Client: My target is small ribosomal subunit protein bS6: MTNRYETVFILTPVLSEDQTKEAVKKFKDLIKKGRGKVHHEESWGMRKLAYPIQKKSTGFYHLFEFESDAPFVDKLETEYRRDERVLRFMTVKMDKHHVAFAERRRNKMAAGNTGDAPAAERPARRSRKEENVNEQNS

My starting design is a 76-residue minibinder: QEEEEELEKDLKKLLYVLLRMAKQLNPKMVKKVKEKFIELKKENPDISIDDFYIPMTEFIIKAKDEFEEEEEEENQ

Predicted starting complex, target first:
Amino acid sequence: MTNRYETVFILTPVLSEDQTKEAVKKFKDLIKKGRGKVHHEESWGMRKLAYPIQKKSTGFYHLFEFESDAPFVDKLETEYRRDERVLRFMTVKMDKHHVAFAERRRNKMAAGNTGDAPAAERPARRSRKEENVNEQNS
Amino acid sequence: QEEEEELEKDLKKLLYVLLRMAKQLNPKMVKKVKEKFIELKKENPDISIDDFYIPMTEFIIKAKDEFEEEEEEENQ
């Protein structure tokens, strides 16, 4: 019996772009080898951590949405823990409401508003700076 | 007005999803995740669903680690 899961993991920022891609590929291949099916993946990119991990203040976030049996999740998380490149991770089971929400979010991303400015990375810049007295005091 | 009502429905669905995630990881997190959601919405009343999901997921990962550390300290 299989379930739908969402997993998010954080890779150390000291990796090169190629090393980062290799780490992502390792876990994607692990899911496929475990007879799972990857339904979706997202790279959230380099993000500031809410708290330092191993004296790092940033990390590379990646998301998989996949289908597998429950015992495989234990294997996946064991491999996360064994891999020194993985700083933190989270895996949760998706019920139908969670799946529907994820599909809605994906559809908004695909509708052509390239998500080039996630809220966490957008500076509080205002084009009204020239028109307003105080650009940064709000 | 229909757009504002649709946004509120989407926010309730998101909150439901986030609380279900928190409950799976550690039921003690549920209250904290709900409080953070309310705080973030209050600070950003025009926030979009996409702008909510990623920071809330980051918060959940942080909270998971914090509760694990507290449980380890109690288990001395």

Where do they meet?

Consultant: Binder helices 1 and 3 cover target strand residues V8, W44, M90 and V92 and helical residues H98 and F101. Around them lie the target's R47, Y51, R88, D95 and R104. All structures and binding outcomes here are computed, not measured.

Client: Each round changes the parent, the best binder so far. First is E58D/K62G. E58 pairs with target R47 and touches target Y61, while K62 rests on target Y51. Does this improve binding, or is it a liability?

Consultant: Neither; it's predicted to be neutral, so the parent stays. D58 trades the salt bridge for hydrogen bonds to the target's Y61 and A50 backbone, perhaps an even exchange. G62 only grazes the target.

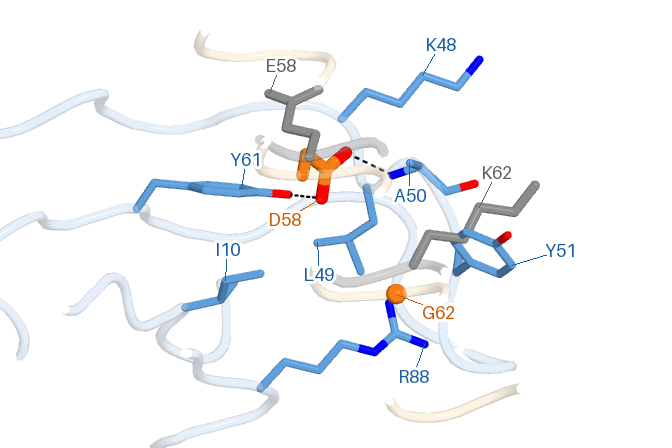
E58D/K62G near target A50, Y51 and Y61, with old side chains gray, new ones orange and target residues blue. Dashes in these pictures mark polar contacts in a single prediction; a bond that most other predictions lack is treated as absent in the text.

Client: I only have budget for improvements. Does D10Q/D51F qualify? D10 forms a salt bridge with target R104, and binder D51 has no steady partner.

Consultant: It doesn't; predicted binding is flat. Q10 loses the bridge and F51 meets target G115. The effects may cancel, or both may be small.

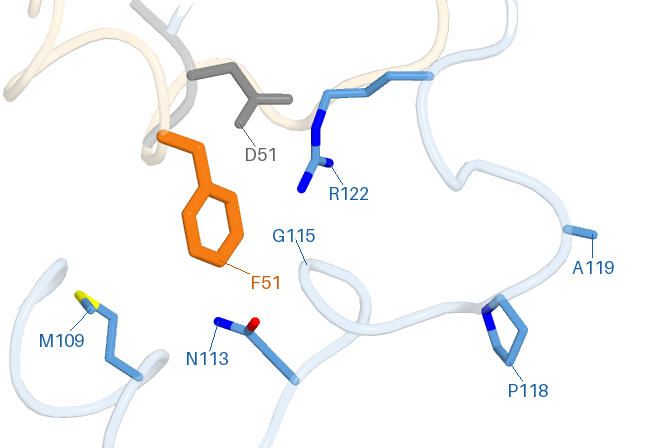
D51F beside target M109, N113 and G115.

Client: What is the expected effect of V17S/I61V? V17 sits against target H98 and F101, and I61 against target V8, R88 and M90.

Consultant: It's expected to diminish binding. S17 hardly reaches its neighbors, and V61 loses target V8. Both changes remove nonpolar surface, so either could be responsible.

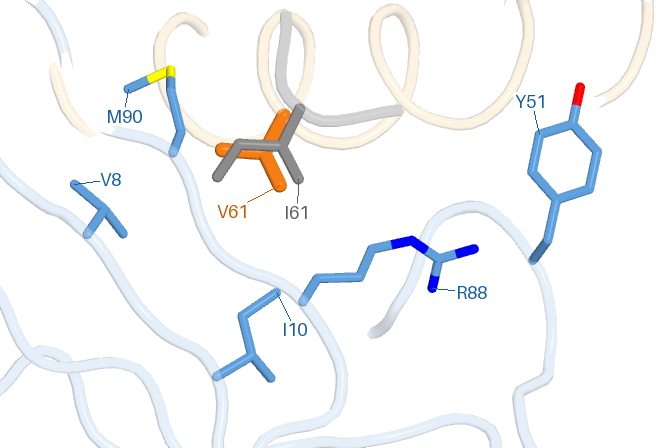
I61V near target V8, R88 and M90.

Client: How does R20K/Y53V stack up against the parent? R20 pairs with target D95. Y53 hydrogen-bonds to target E6 and touches target W44, F101 and R105.

Consultant: Roughly level, as modelled. The D95 bridge goes, and V53 keeps only target F101 and R105. A new hydrogen bond from binder K64 to the target's F89 backbone may compensate.

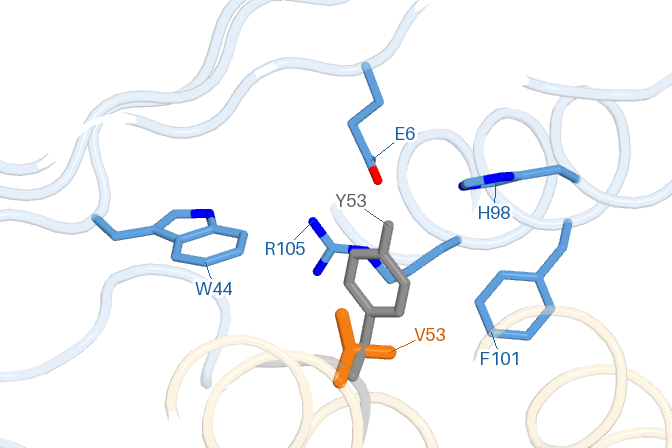
Y53V among target E6, W44, F101 and R105.

Client: Does D50S/K62G make a weaker binder? D50 just brushes target R105, and K62 lies on target Y51.

Consultant: Not weaker; predicted stronger, in fact, and it becomes the parent. S50 meets target M109, and as G62 all but leaves target Y51, binder F59 and E66 engage that ring. K62G also appeared in a neutral pair, which hints at D50S, but neither change is isolated.

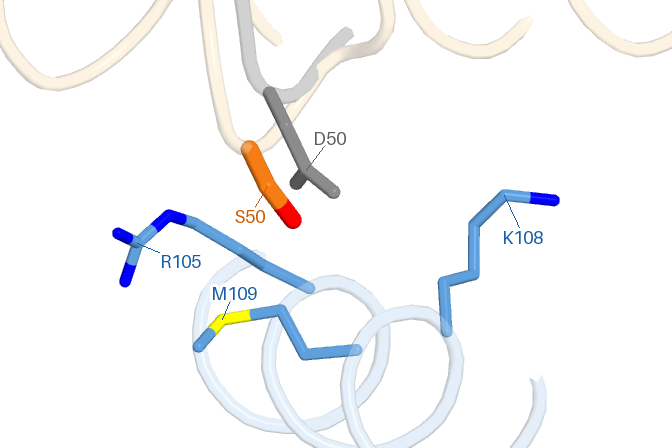
D50S beside target R105, K108 and M109.

Client: Up, down or flat after K32I/I61Y? In this parent K32 hydrogen-bonds to target Y51, and I61 nestles among target V8, R88 and M90.

Consultant: Far down, by prediction. I32 loses its contact. Y61 additionally reaches target I10 and F89, but binder M21 comes off target M90, suggesting that the larger ring disrupts a close fit.

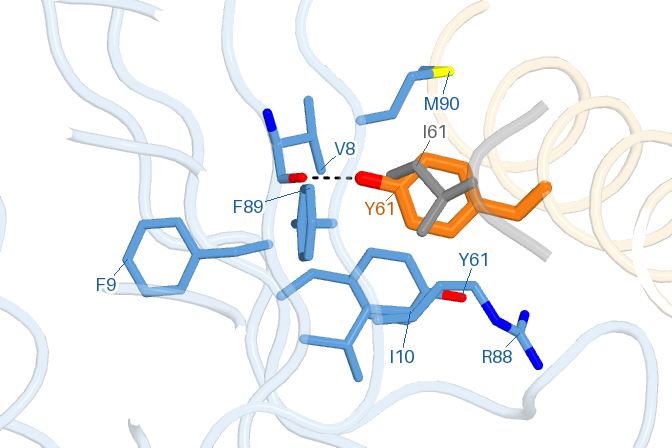
I61Y among target V8, I10, R88, F89 and M90.

Client: Is K32A/T57Y an improvement or a liability? K32 has that bond to target Y51, and T57 leans on target W44.

Consultant: Neither, in the predictions. Y57 hydrogen-bonds to target E6 and H98, but binder Y53 loses its bond to that glutamate, and binder positions 32 and 66 lose theirs to target Y51. Gains and losses plausibly balance.

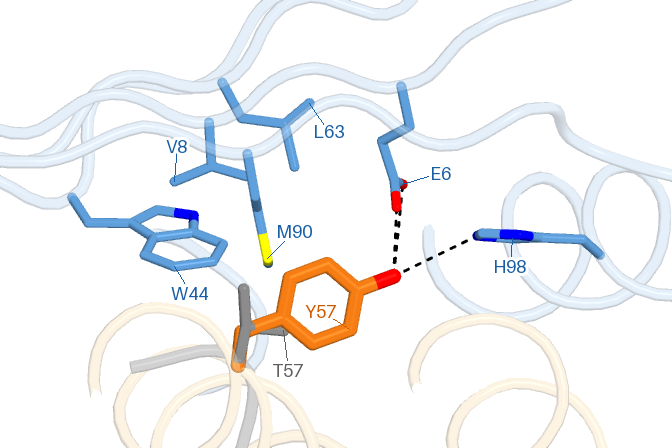
T57Y near target E6, W44 and H98.

Client: Does M21Y/G62Y earn a place in my budget? M21 contacts target M90, V92 and H98, while G62 skims target Y51 and R88.

Consultant: It doesn't; predicted binding goes down. Y21 hydrogen-bonds to target E6 and H98, and Y62 to the target's A50 backbone. However, binder F59 and E66 lose target Y51, so the added bulk may displace better contacts.

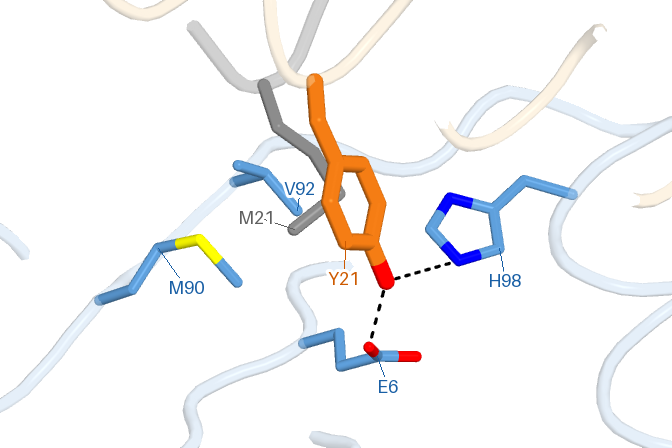
M21Y among target E6, M90, V92 and H98.

Client: For my report, what should K13W/D65A do? K13 scarcely reaches target F101, and D65 has a salt bridge to target R88.

Consultant: It's expected to enhance binding, and both changes carry forward. W13 lies against target A100, F101 and R104 and hydrogen-bonds to the target's H97 backbone. A65 still touches target R88, without the bridge. Burying the broad indole ring is a likely benefit, though alanine's preference for helices could contribute.

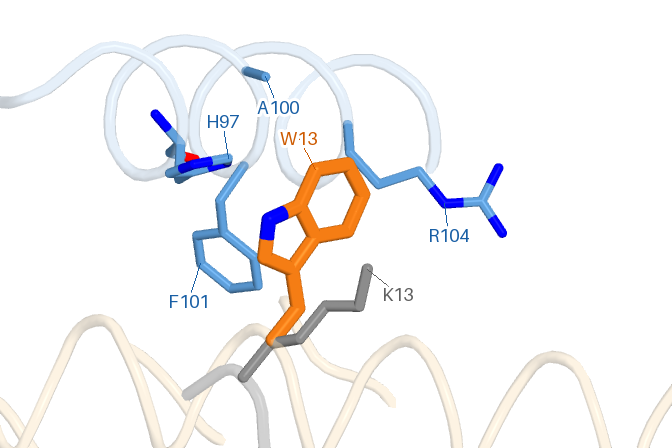
K13W beside target H97, A100, F101 and R104.

Client: How does D10L/G62Y compare with that parent? D10 now pairs with target R104 and K108, and G62 grazes target A50 and R88.

Consultant: Behind it, as computed. Y62 contacts the target's L49, A50, Y51 and I53, but L10 cannot form salt bridges, and binder E6 also loses its bridge to target R104. Lost charge pairing may matter, although removing D10 was tolerated earlier and both pairs containing G62Y fare worse.

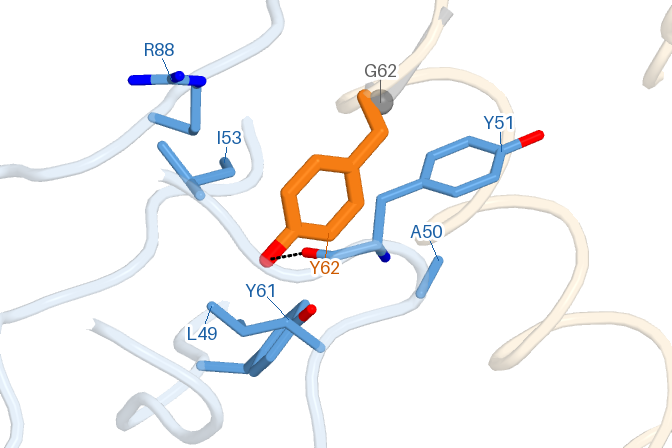
G62Y near target L49, A50, Y51 and I53.

Client: Would L14V/L25I weaken binding? L14 touches target F101, and L25 touches target M90 and V92.

Consultant: Yes, it's predicted to be weaker. V14 keeps its partner, but I25 loses target V92. Both new side chains branch close to the backbone, which may suit helix 1 less well than leucine.

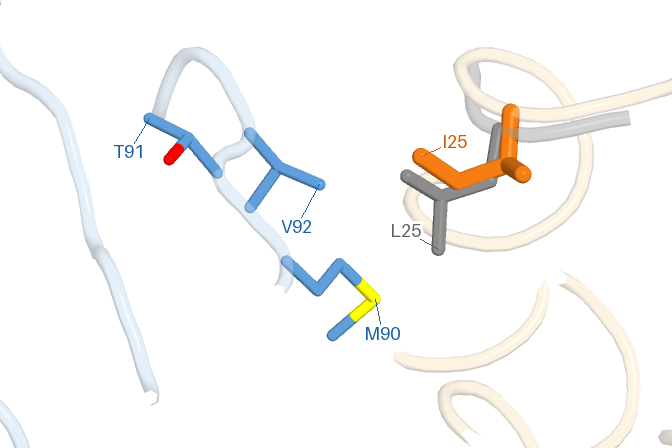
L25I beside target M90, T91 and V92.

Client: I49T/I61A: up, down or flat? I49 spans target F101, R104, R105 and K108, and I61 covers target V8, R88 and M90.

Consultant: Sharply down in the predictions. T49 merely brushes target F101, and A61 retains only target M90. Shrinking both probably leaves two patches under helix 3 poorly filled.

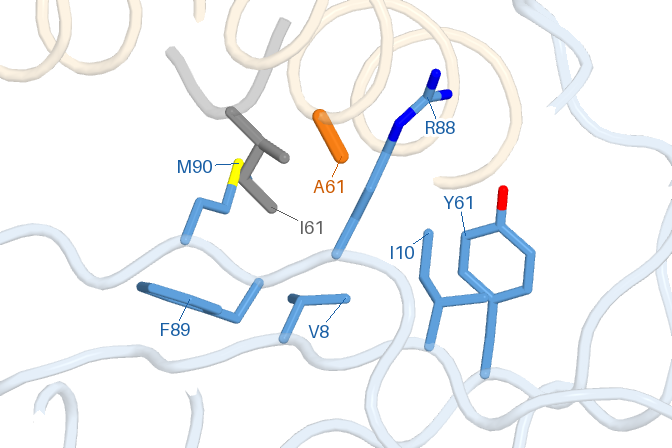
I61A near target V8, R88 and M90.

Client: Does Y16G/E58I help or hurt? Y16 hydrogen-bonds to target D95 and touches target H97. E58 still pairs with target R47 beside target Y61.

Consultant: Neither; the modelled effect is neutral, so the parent stays. G16 loses those contacts, while I58 rests on target W44, R47 and Y61, and binder E69 gains target Y51. Gains along helix 3 could be masking a cost in helix 1.

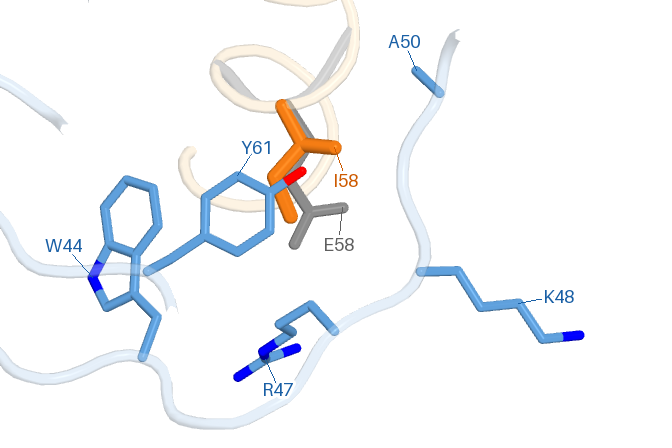
E58I among target W44, R47 and Y61.

Client: Does E6Q/M21F qualify for my budget? Binder E6 forms a salt bridge with target R104, and M21 fits among target M90, V92 and H98.

Consultant: It doesn't; predicted binding falls steeply. Q6 loses the bridge, while F21 keeps the same partners. A rigid ring may fit worse than flexible methionine, but the contacts alone don't explain so large a drop.

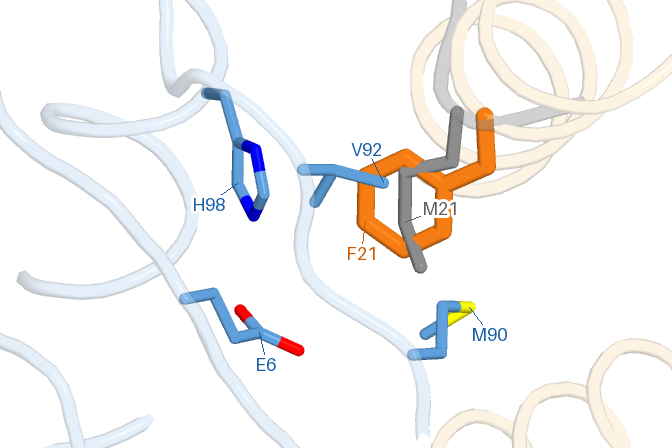
M21F near target M90, V92 and H98.

Client: Briefly, what should I expect from E58W/E66M? E58 contacts target R47 and Y61, and E66 has no stable partner in this parent.

Consultant: Expect diminished binding. W58 gives up the salt bridge but hydrogen-bonds to the target's Y61 and K48 backbone, and M66 reaches target Y51. The contacts offer no clear cause; tryptophan may simply be too bulky here.

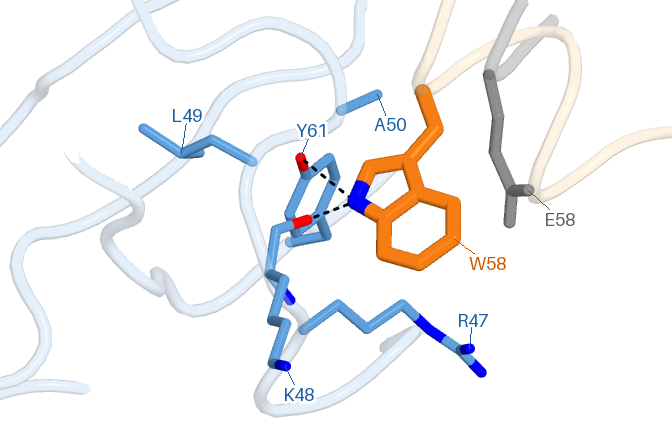
E58W beside target R47, K48, A50 and Y61.

Client: Where does E58I/A63L stand against the parent? E58 has its bridge to target R47, and A63 makes no lasting contact.

Consultant: Ahead in predicted binding, so it becomes the parent. I58 lies against target R47 and Y61, and L63 reaches target Y51. Nonpolar contact with these tyrosines seems to outweigh the lost bridge, though neither change can take sole credit.

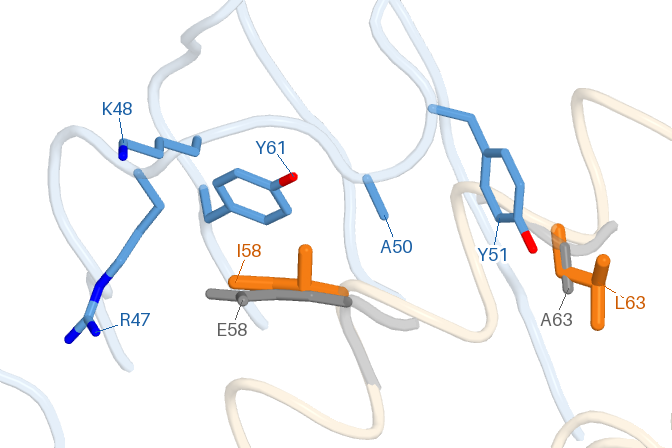
E58I/A63L near target R47, Y51 and Y61.

Client: Is Q24F/I54L a weaker binder? Q24 touches target V92 and hydrogen-bonds to the target's K93 backbone. I54 sits on target W44 and R47.

Consultant: Yes, weaker as modelled. Both positions keep their neighbors, but phenylalanine's side chain cannot make that hydrogen bond. This is a plausible cause, although leucine's different shape could also matter.

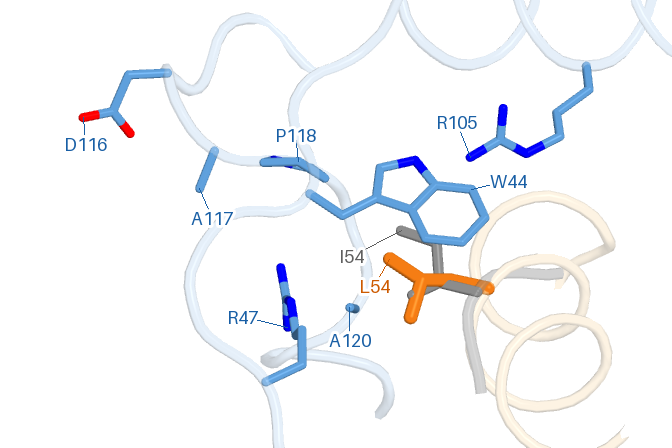
I54L beside target W44 and R47.

Client: Which design is best overall?

Consultant: The one carrying K13W/D50S/E58I/K62G/A63L/D65A, predicted to bind far better than the start: QEEEEELEKDLKWLLYVLLRMAKQLNPKMVKKVKEKFIELKKENPDISISDFYIPMTIFIIGLKAEFEEEEEEENQ

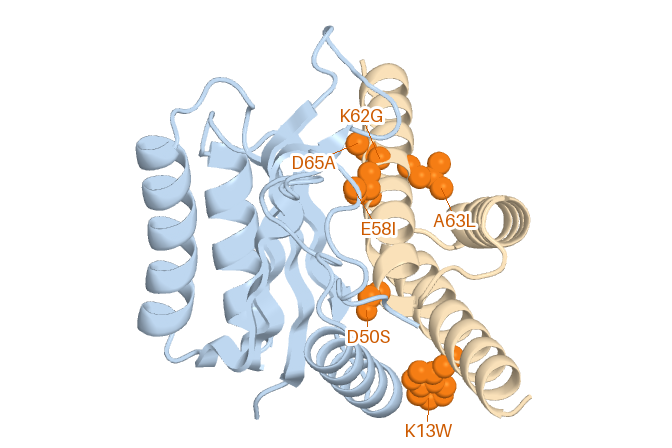
The final complex, with the target pale blue, the binder pale orange and side chains that differ from the start as orange spheres.

Client: What does this target want from a binder?

Consultant: The predictions favor a closely fitted nonpolar center: binder M21, L25 and I61 around target M90, and binder L14, V17 and I49 around target F101. At the edges, they favor tryptophan at binder position 13, isoleucine at 58, leucine at 63, and small residues at 50, 62 and 65. The best design also keeps binder Q24's hydrogen bond to the target backbone, along with the polar contacts of binder D10, R20 and Y53, though those three look more replaceable.

Since changes come in pairs, the cautions are inferences too. The predictions argue against shrinking or enlarging binder I61, placing aromatic rings at 21, 24, 58 or 62, or putting small polar residues at 17 or 49. Here, fit appears to matter more than extra contacts.